The target was glutamate racemase from Bacillota.

Target sequence: MDNRPVGFMDSGVGGLTVVKMAQKLLPNEEIVFIGDEARMPYGPRPTEEVVEFSKQMAAFLISKNVKALVIACNTATSAAYEILQKELSIPVIGVILPGAMAAAEQTKNNKVGVIATLGTIKSNIYPKTLKTIQYSIESYPLACQEFVEIAEKNELDTPETRVVVENKLKEFKQDQIDTLILGCTHFPLLSKNIQRAVGDEVTLIDPGVETSKQLKNLLEDQDMLRDEKLEINDRYYSTGNLVEFENVARNFLEKEIVVQQVKIN

Starting nanobody, numbered sequentially along the chain: EVQLVESGGGVVQPGGSLRLSCAASGSLGGYIIRAWYRQAPGKQRELVALIPSGYLSYSADSVKGRFTISRVNAKDTVYLQMNSLRPEDTALYYCYMFYTYGGGPEDYWGQGTLVTVSS

A model of the two together, with the target as the first chain:
Amino acid sequence: MDNRPVGFMDSGVGGLTVVKMAQKLLPNEEIVFIGDEARMPYGPRPTEEVVEFSKQMAAFLISKNVKALVIACNTATSAAYEILQKELSIPVIGVILPGAMAAAEQTKNNKVGVIATLGTIKSNIYPKTLKTIQYSIESYPLACQEFVEIAEKNELDTPETRVVVENKLKEFKQDQIDTLILGCTHFPLLSKNIQRAVGDEVTLIDPGVETSKQLKNLLEDQDMLRDEKLEINDRYYSTGNLVEFENVARNFLEKEIVVQQVKIN
Amino acid sequence: EVQLVESGGGVVQPGGSLRLSCAASGSLGGYIIRAWYRQAPGKQRELVALIPSGYLSYSADSVKGRFTISRVNAKDTVYLQMNSLRPEDTALYYCYMFYTYGGGPEDYWGQGTLVTVSS
Repeated sequence: MDNRPVGFMDSGVGGLTVVKMAQKLLPNEEIVFIGDEARMPYGPRPTEEVVEFSKQMAAFLISKNVKALVIACNTATSAAYEILQKELSIPVIGVILPGAMAAAEQTKNNKVGVIATLGTIKSNIYPKTLKTIQYSIESYPLACQEFVEIAEKNELDTPETRVVVENKLKEFKQDQIDTLILGCTHFPLLSKNIQRAVGDEVTLIDPGVETSKQLKNLLEDQDMLRDEKLEINDRYYSTGNLVEFENVARNFLEKEIVVQQVKIN
Repeated sequence: EVQLVESGGGVVQPGGSLRLSCAASGSLGGYIIRAWYRQAPGKQRELVALIPSGYLSYSADSVKGRFTISRVNAKDTVYLQMNSLRPEDTALYYCYMFYTYGGGPEDYWGQGTLVTVSS
């Protein structure tokens, strides 16, 4: 039993997609979340810069006495997972393999799309992971950096957003994908438009769902579950402007939350 | 530069056990896929198991329930515990690493360690 909170970090508001699933699977756990809004987007940044920012977010969460750290950001996982895992004395969980395994199990025609930030696409980690699981899979990676900005501004359901998403994703019909990995925490917020653009026959894979299952298994296997009798006081932090963050968070989590602004550099 | 060194291979009777180790040298960052492959005489190299972290792993159907891949997070060492060994498990076993930090994706292979299962 361990009553310390679980820490979640992301480059922006998209990490709440992982937090929501974790809260559903682990309703008795206390959550501490940080989004690095002041320095998003991470996708176009050099790897070394993403590592430094990820270390600063991790140090902040450590200062809140977390028992485990979840790197919800695909870009930050790709850049910093191994370094954080080695430097920290608590368990570190990233994304990527859980989503790739789900996609490999789901696909029937072995044609799997991957949308992600520029940094995640350049790392080639999703295509390599898929090929390692099942060599017959053909991967179709596509950088969708503009979707991050759309989601951060809460512009999820505008005519302009619909056109941008449809135009960006239209090539997947030529590729005949049957499965699409949403390789960024922001992309599930756009799932309605993404689904419309790729067609109803394409299964969307949210790595956050599978990562939350991995967190649950870790806490159970290591006897780290929180005492059910304790009150829960979830805490949400941002390094940037709170207005757009609170609007997206309120709508997506379907509850009022208070977000505190912090400096972590 | 990453170098992979396997150990723990040998000769064992059917039903026996072996534990393979793969030590990685060099500074590792980013995200790493770690795996074991095997190549039996006259056959293609095949995946046995993979693990990107200490908490989630995958094993091929042919070895599921008998072989377990593992890693301690603080170590640069990956293990393959092989139980209930069969003659068809006889193969050269390779450590594999895919590495994503810095100058782009890179694949690394060990030299292999031989496992012979014979009565």

All structures and binding outcomes here were predictions from modeled interfaces, not measurements.

## Mutant 1: positions 34 and 98

The nanobody received lysine in place of Arg34 in CDR1 and valine in place of Phe98 in CDR3. The arginine had formed a salt bridge with the target's Glu82, and the phenylalanine had lain against its Ile125 and Lys128.

Predicted affinity fell sharply, and no reliable binding pose emerged. Lysine kept the charge, whereas valine gave up much hydrophobic surface, but neither substitution could be blamed individually.

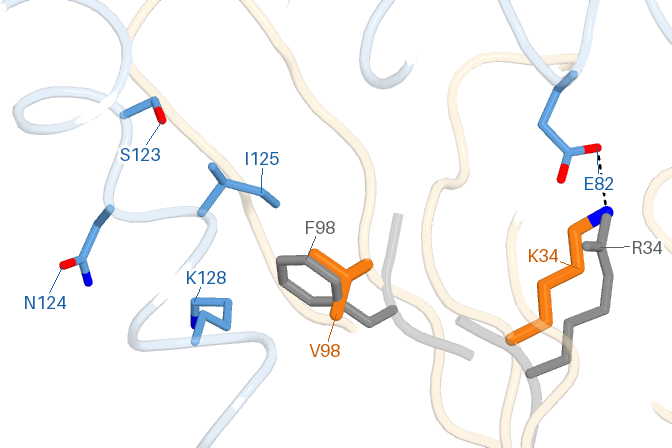
Lysine in place of Arg34 and valine in place of Phe98 near the target's Glu82, Ile125 and Lys128, with old side chains gray, new ones orange and target residues blue. These views use one predicted model apiece and draw its polar contacts as dashes; the text follows the consensus of the predictions, so the two can differ.

## Mutant 2: positions 52 and 56

This mutant carried valine in place of Pro52 and glycine in place of Leu56, both in CDR2. Both original residues had touched the target's Leu97, and the leucine also reached Pro98, Met101 and Gln214.

The pair was predicted to destabilize the complex, and its pose was uncertain. Glycine may have left a largely hydrophobic patch uncovered, although valine's share in the loss was unknown.

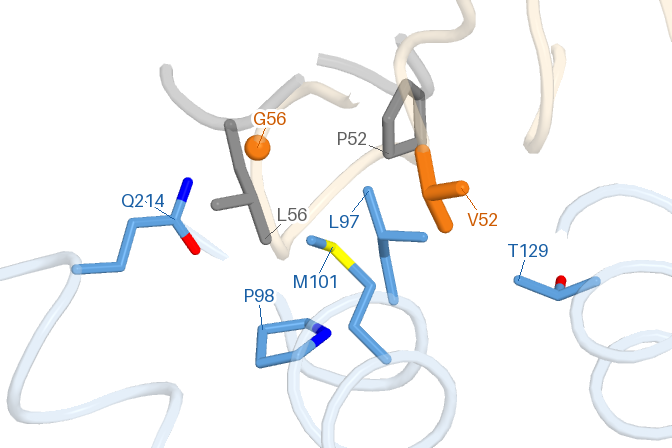
Valine in place of Pro52 and glycine in place of Leu56, overlaid on the parent's pose near the target's Leu97, Pro98, Met101 and Gln214.

## Mutant 3: position 96

Arginine was put in place of Tyr96, a CDR3 residue that only grazed the target's Lys128 and Thr132.

The mutant scored far below the parent and could not be placed reliably. Such light contacts did not explain the loss. Repulsion from Lys128 or disturbed packing within the nanobody may have contributed.

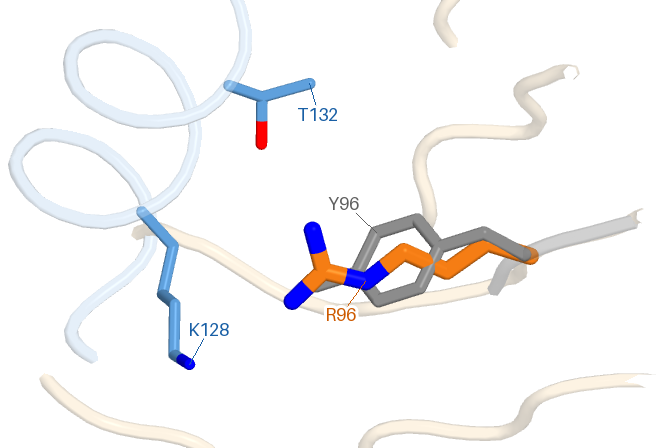
Arginine in place of Tyr96, overlaid on the parent's pose beside the target's Lys128 and Thr132.

## Mutant 4: position 28

In CDR1, aspartate was introduced in place of Leu28, which had brushed the target's Lys86.

Predicted affinity hardly moved, and the parent was kept. The aspartate found no lasting partner despite the nearby positive charge, suggesting a peripheral position.

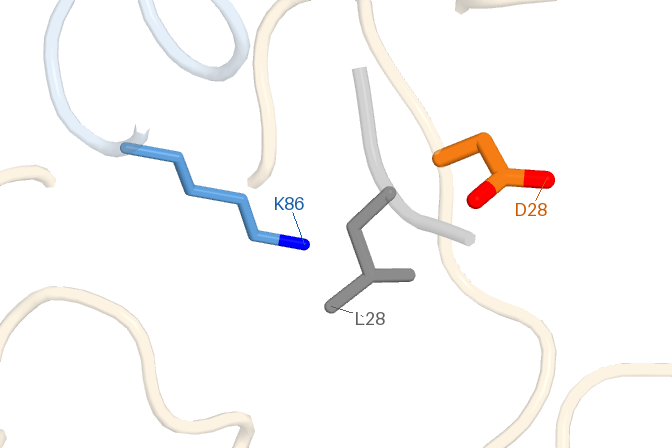
Aspartate in place of Leu28 near the target's Lys86.

## Mutant 5: position 100

CDR3 received isoleucine in place of Thr100. The threonine had rested on the target's Ile125 and hydrogen-bonded to the backbone of its Ser78.

The result was a predicted loss. Isoleucine touched Ile125 and Ser123 but could not form the hydrogen bond, and the nanobody's Gly30 lost a backbone bond to the target's Tyr81. The larger side chain may have fitted poorly.

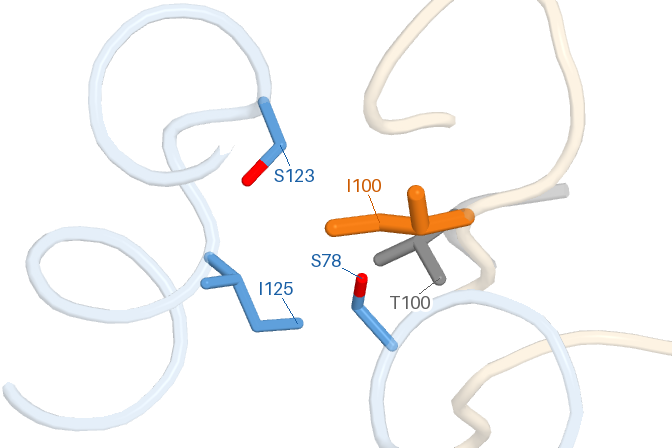
Isoleucine in place of Thr100 among the target's Ser78, Ser123 and Ile125.

## Mutant 6: position 52

This mutant had glutamate in place of Pro52, the CDR2 residue resting on the target's Leu97.

It brought a large predicted gain and became the parent. Glutamate kept the Leu97 contact while lying against the target's Tyr81 and hydrogen-bonding to it. The neighboring Ser53 gained a hydrogen bond to the target's Glu82, although the nanobody's Ile33 and Leu47 lost some packing. Glutamate probably suited the site because its methylene groups could cover nonpolar surface while its carboxylate met the tyrosine hydroxyl.

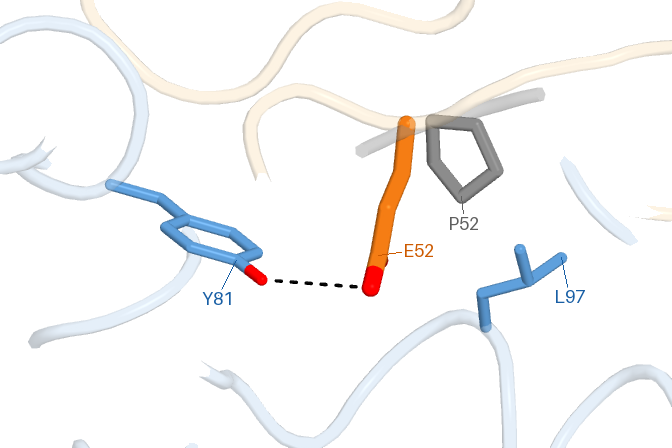
Glutamate in place of Pro52 beside the target's Tyr81 and Leu97.

## Mutant 7: positions 31 and 102

Arginine in place of Tyr31 in CDR1 was combined with serine in place of Gly102 in CDR3. The tyrosine had nestled among the target's Thr77, Ser78, Tyr81, Ile96 and Ile125, hydrogen-bonding to the backbones of Ser78 and Leu97. The glycine had only skimmed the target's Thr47.

Predicted affinity dropped steeply, leaving no dependable pose. A charge in the ring's largely nonpolar pocket was a plausible cause, but serine's effect was not separated from it.

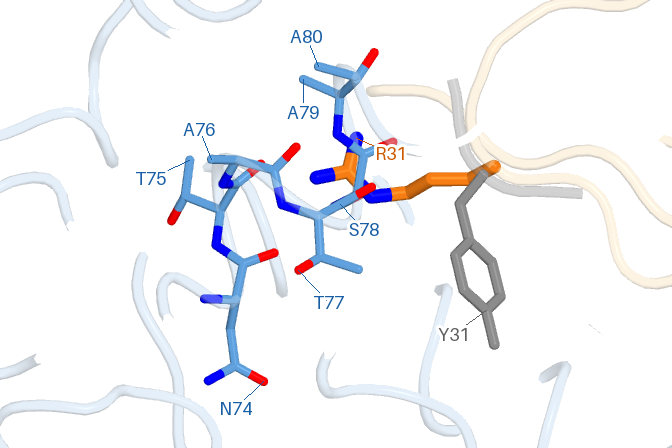
Arginine in place of Tyr31, overlaid on the parent's pose near the target's Thr77, Ser78 and Ala79.

## Mutant 8: position 100

Valine was put in place of Thr100, which in this parent touched the target's Ile125 without bonding to Ser78.

The substitution was predicted to stabilize the complex and was carried forward. Valine kept the Ile125 contact, while new hydrogen bonds joined the nanobody's Gly30 to the target's Ala79 and its Tyr96 to the target's Lys128. Valine probably preserved threonine's shape while removing a hydroxyl that no longer had a target partner. The bulkier isoleucine had been tried in a parent where that hydroxyl was still engaged.

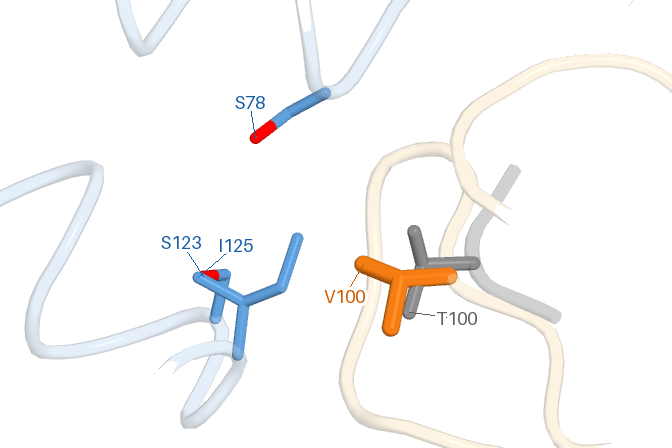
Valine in place of Thr100 near the target's Ser78, Ser123 and Ile125.

## Mutant 9: position 102

The CDR3 loop received tyrosine in place of Gly102, which lay at the fringe of the target's Thr47.

This mutant scored below the parent. The ring made only glancing contact with the target's Glu48, while the nanobody's Ile33 lost contact with Leu97, and its Leu47 and Leu50 with Ile133. Replacing a flexible glycine may have shifted the binder away from these hydrophobic target residues.

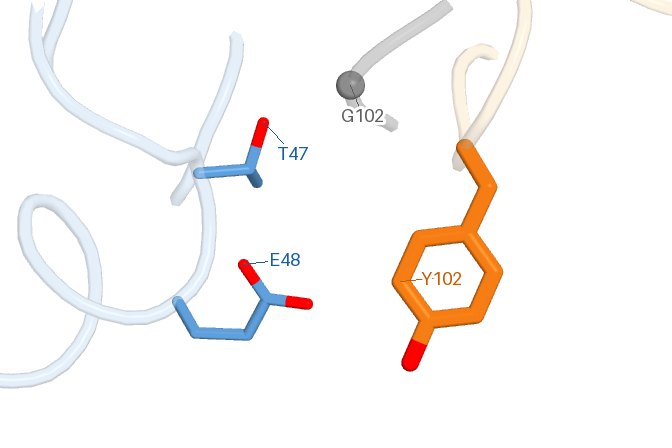
Tyrosine in place of Gly102 near the target's Thr47 and Glu48.

## Mutant 10: position 28

Tryptophan was tried in place of Leu28, the CDR1 residue lightly touching the target's Glu82 and Lys86.

The mutant scored level with the parent and was not retained. Even this large ring only grazed those residues and Ile83. As with aspartate, the position seemed too peripheral to matter.

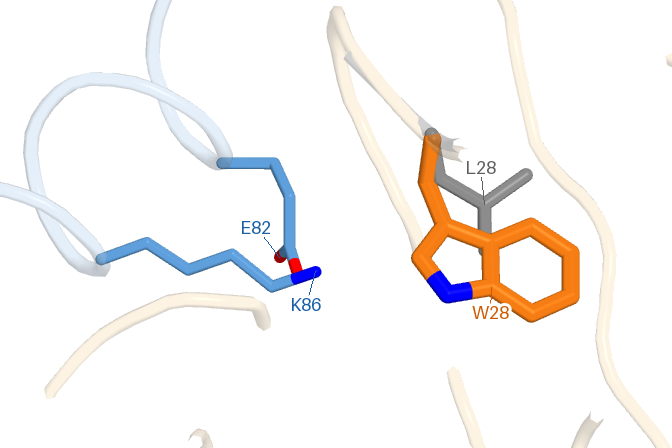
Tryptophan in place of Leu28 near the target's Glu82 and Lys86.

## Mutant 11: position 56

CDR2 received tryptophan in place of Leu56, which had covered the target's Leu97, Pro98, Met101 and Gln214.

A large predicted loss followed. Tryptophan missed Pro98, the nanobody's Ser53 parted from the target's Glu82, and its Tyr101 parted from the target's Val51. Together with the earlier glycine-containing mutant, this suggested a site suited to a medium-sized hydrophobic residue.

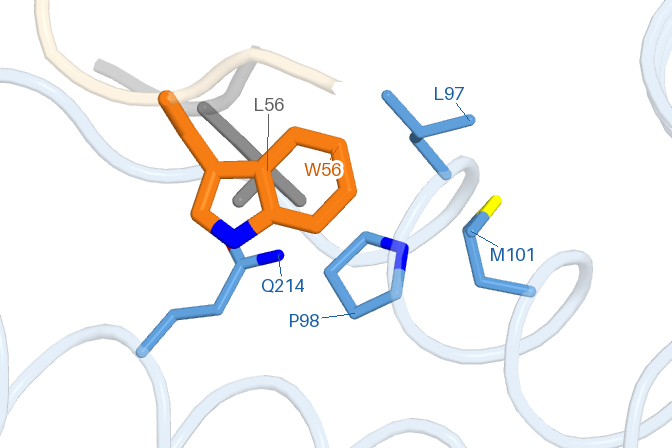
Tryptophan in place of Leu56 against the target's Leu97, Pro98, Met101 and Gln214.

## Mutant 12: position 53

Valine was introduced in place of Ser53, a CDR2 residue that touched the target's Tyr81 and hydrogen-bonded to its Glu82.

Predicted affinity was essentially unchanged, so the parent stayed. Valine lost the hydrogen bond but extended the packing to Gln85. The nanobody's Arg34 lost its salt bridge to Glu82, but also its unfavorable proximity to the target's Lys86. These changes may have canceled out.

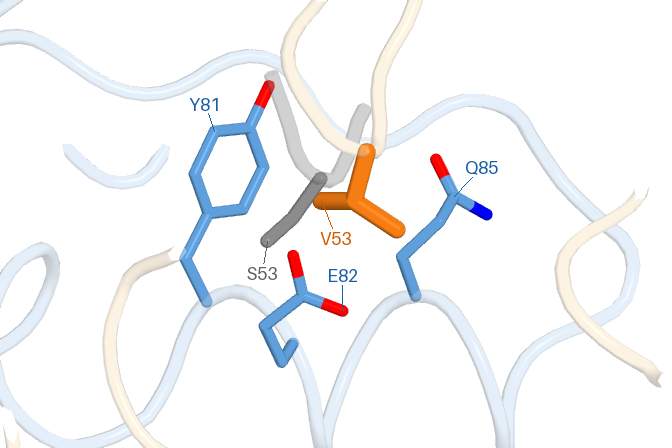
Valine in place of Ser53 beside the target's Tyr81, Glu82 and Gln85.

## Mutant 13: position 53

The same CDR2 site next received arginine in place of Ser53, removing the hydroxyl that bonded to the target's Glu82.

There was no clear predicted gain or loss, and the substitution was dropped. Arginine reached Gln85 and Lys86 and formed a salt bridge with Glu82, while the nanobody's Arg34 lost its own. One ion pair had apparently just replaced another.

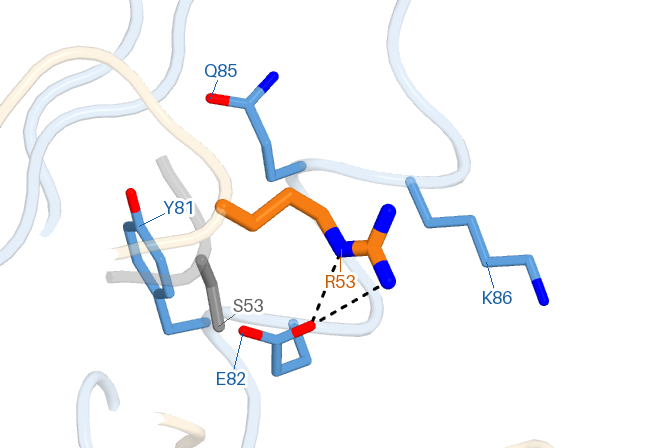
Arginine in place of Ser53 among the target's Tyr81, Glu82, Gln85 and Lys86.

## Mutant 14: position 34

In CDR1, histidine was put in place of Arg34, which paired with the target's Glu82 but also lay near the like-charged Lys86.

The mutant scored about the same as the parent, which was kept. Histidine made no persistent target contact. The salt bridge therefore seemed dispensable in this parent, perhaps because repulsion offset it and the nanobody's Arg71 also paired with Glu82.

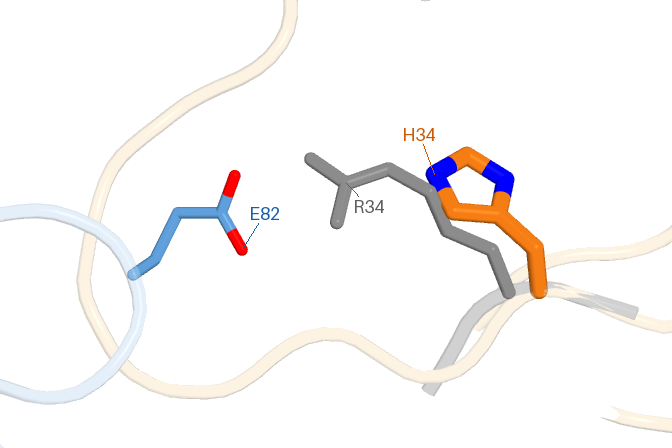
Histidine in place of Arg34 near the target's Glu82.

## Mutant 15: positions 31 and 58

This mutant combined phenylalanine in place of Tyr31 in CDR1 with histidine in place of Tyr58 in CDR2. Tyr31 had occupied the pocket by the target's Tyr81 and bonded to the Leu97 backbone, while Tyr58 had rested on the target's Met101.

Predicted affinity rose, and both substitutions were kept. Phenylalanine retained the pocket contacts and the backbone bond to Ser78, but not the bond to Leu97. Histidine still touched Met101. The contacts did not explain the gain, and neither substitution could be credited alone.

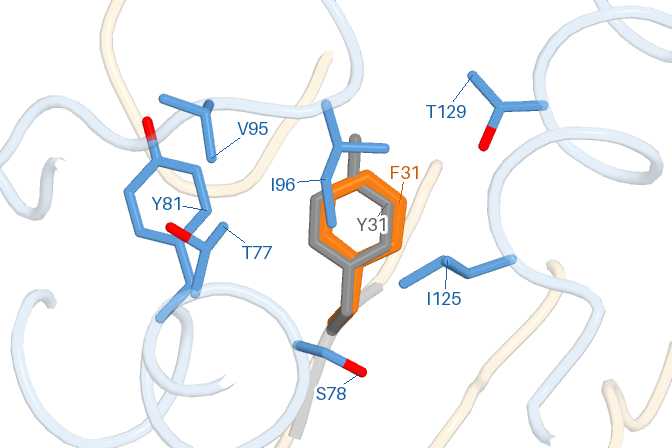
Phenylalanine in place of Tyr31 among the target's Thr77, Ser78, Tyr81, Ile96 and Ile125.

## What the predictions favored

Mutant 15 was the best design overall, with predicted binding far above the starting nanobody's and a confidently modeled interface. It carried Phe31, Glu52, His58 and Val100.

Final sequence: EVQLVESGGGVVQPGGSLRLSCAASGSLGGFIIRAWYRQAPGKQRELVALIESGYLSHSADSVKGRFTISRVNAKDTVYLQMNSLRPEDTALYYCYMFYVYGGGPEDYWGQGTLVTVSS

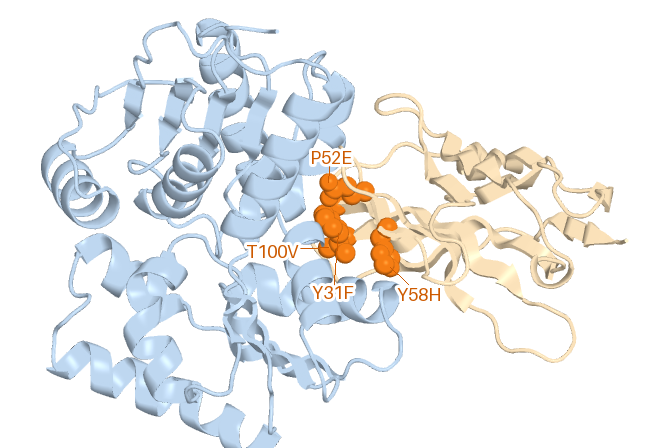
The final complex, with the target pale blue, the nanobody pale orange and side chains differing from the start as orange spheres.

The predictions favored a binder fitted closely to a mostly helical surface. Its main supports were an aromatic ring at binder position 31 in the pocket by the target's Tyr81, glutamate at 52 bonding to that tyrosine, leucine at 56 on the Leu97 and Met101 patch, and a compact valine at 100 against Ile125. The nanobody's Tyr96 and Phe98 were best left in place beside the target's Lys128.

Binder positions 28 and 53 tolerated varied chemistry, and salt bridges from 34 or 53 to the target's Glu82 offered little predicted advantage. The predictions argued against arginine at 96 and added bulk at 56, 100 or 102. Less certainly, because these came in paired substitutions, they also disfavored a charge at 31 and much smaller side chains at 56 or 98.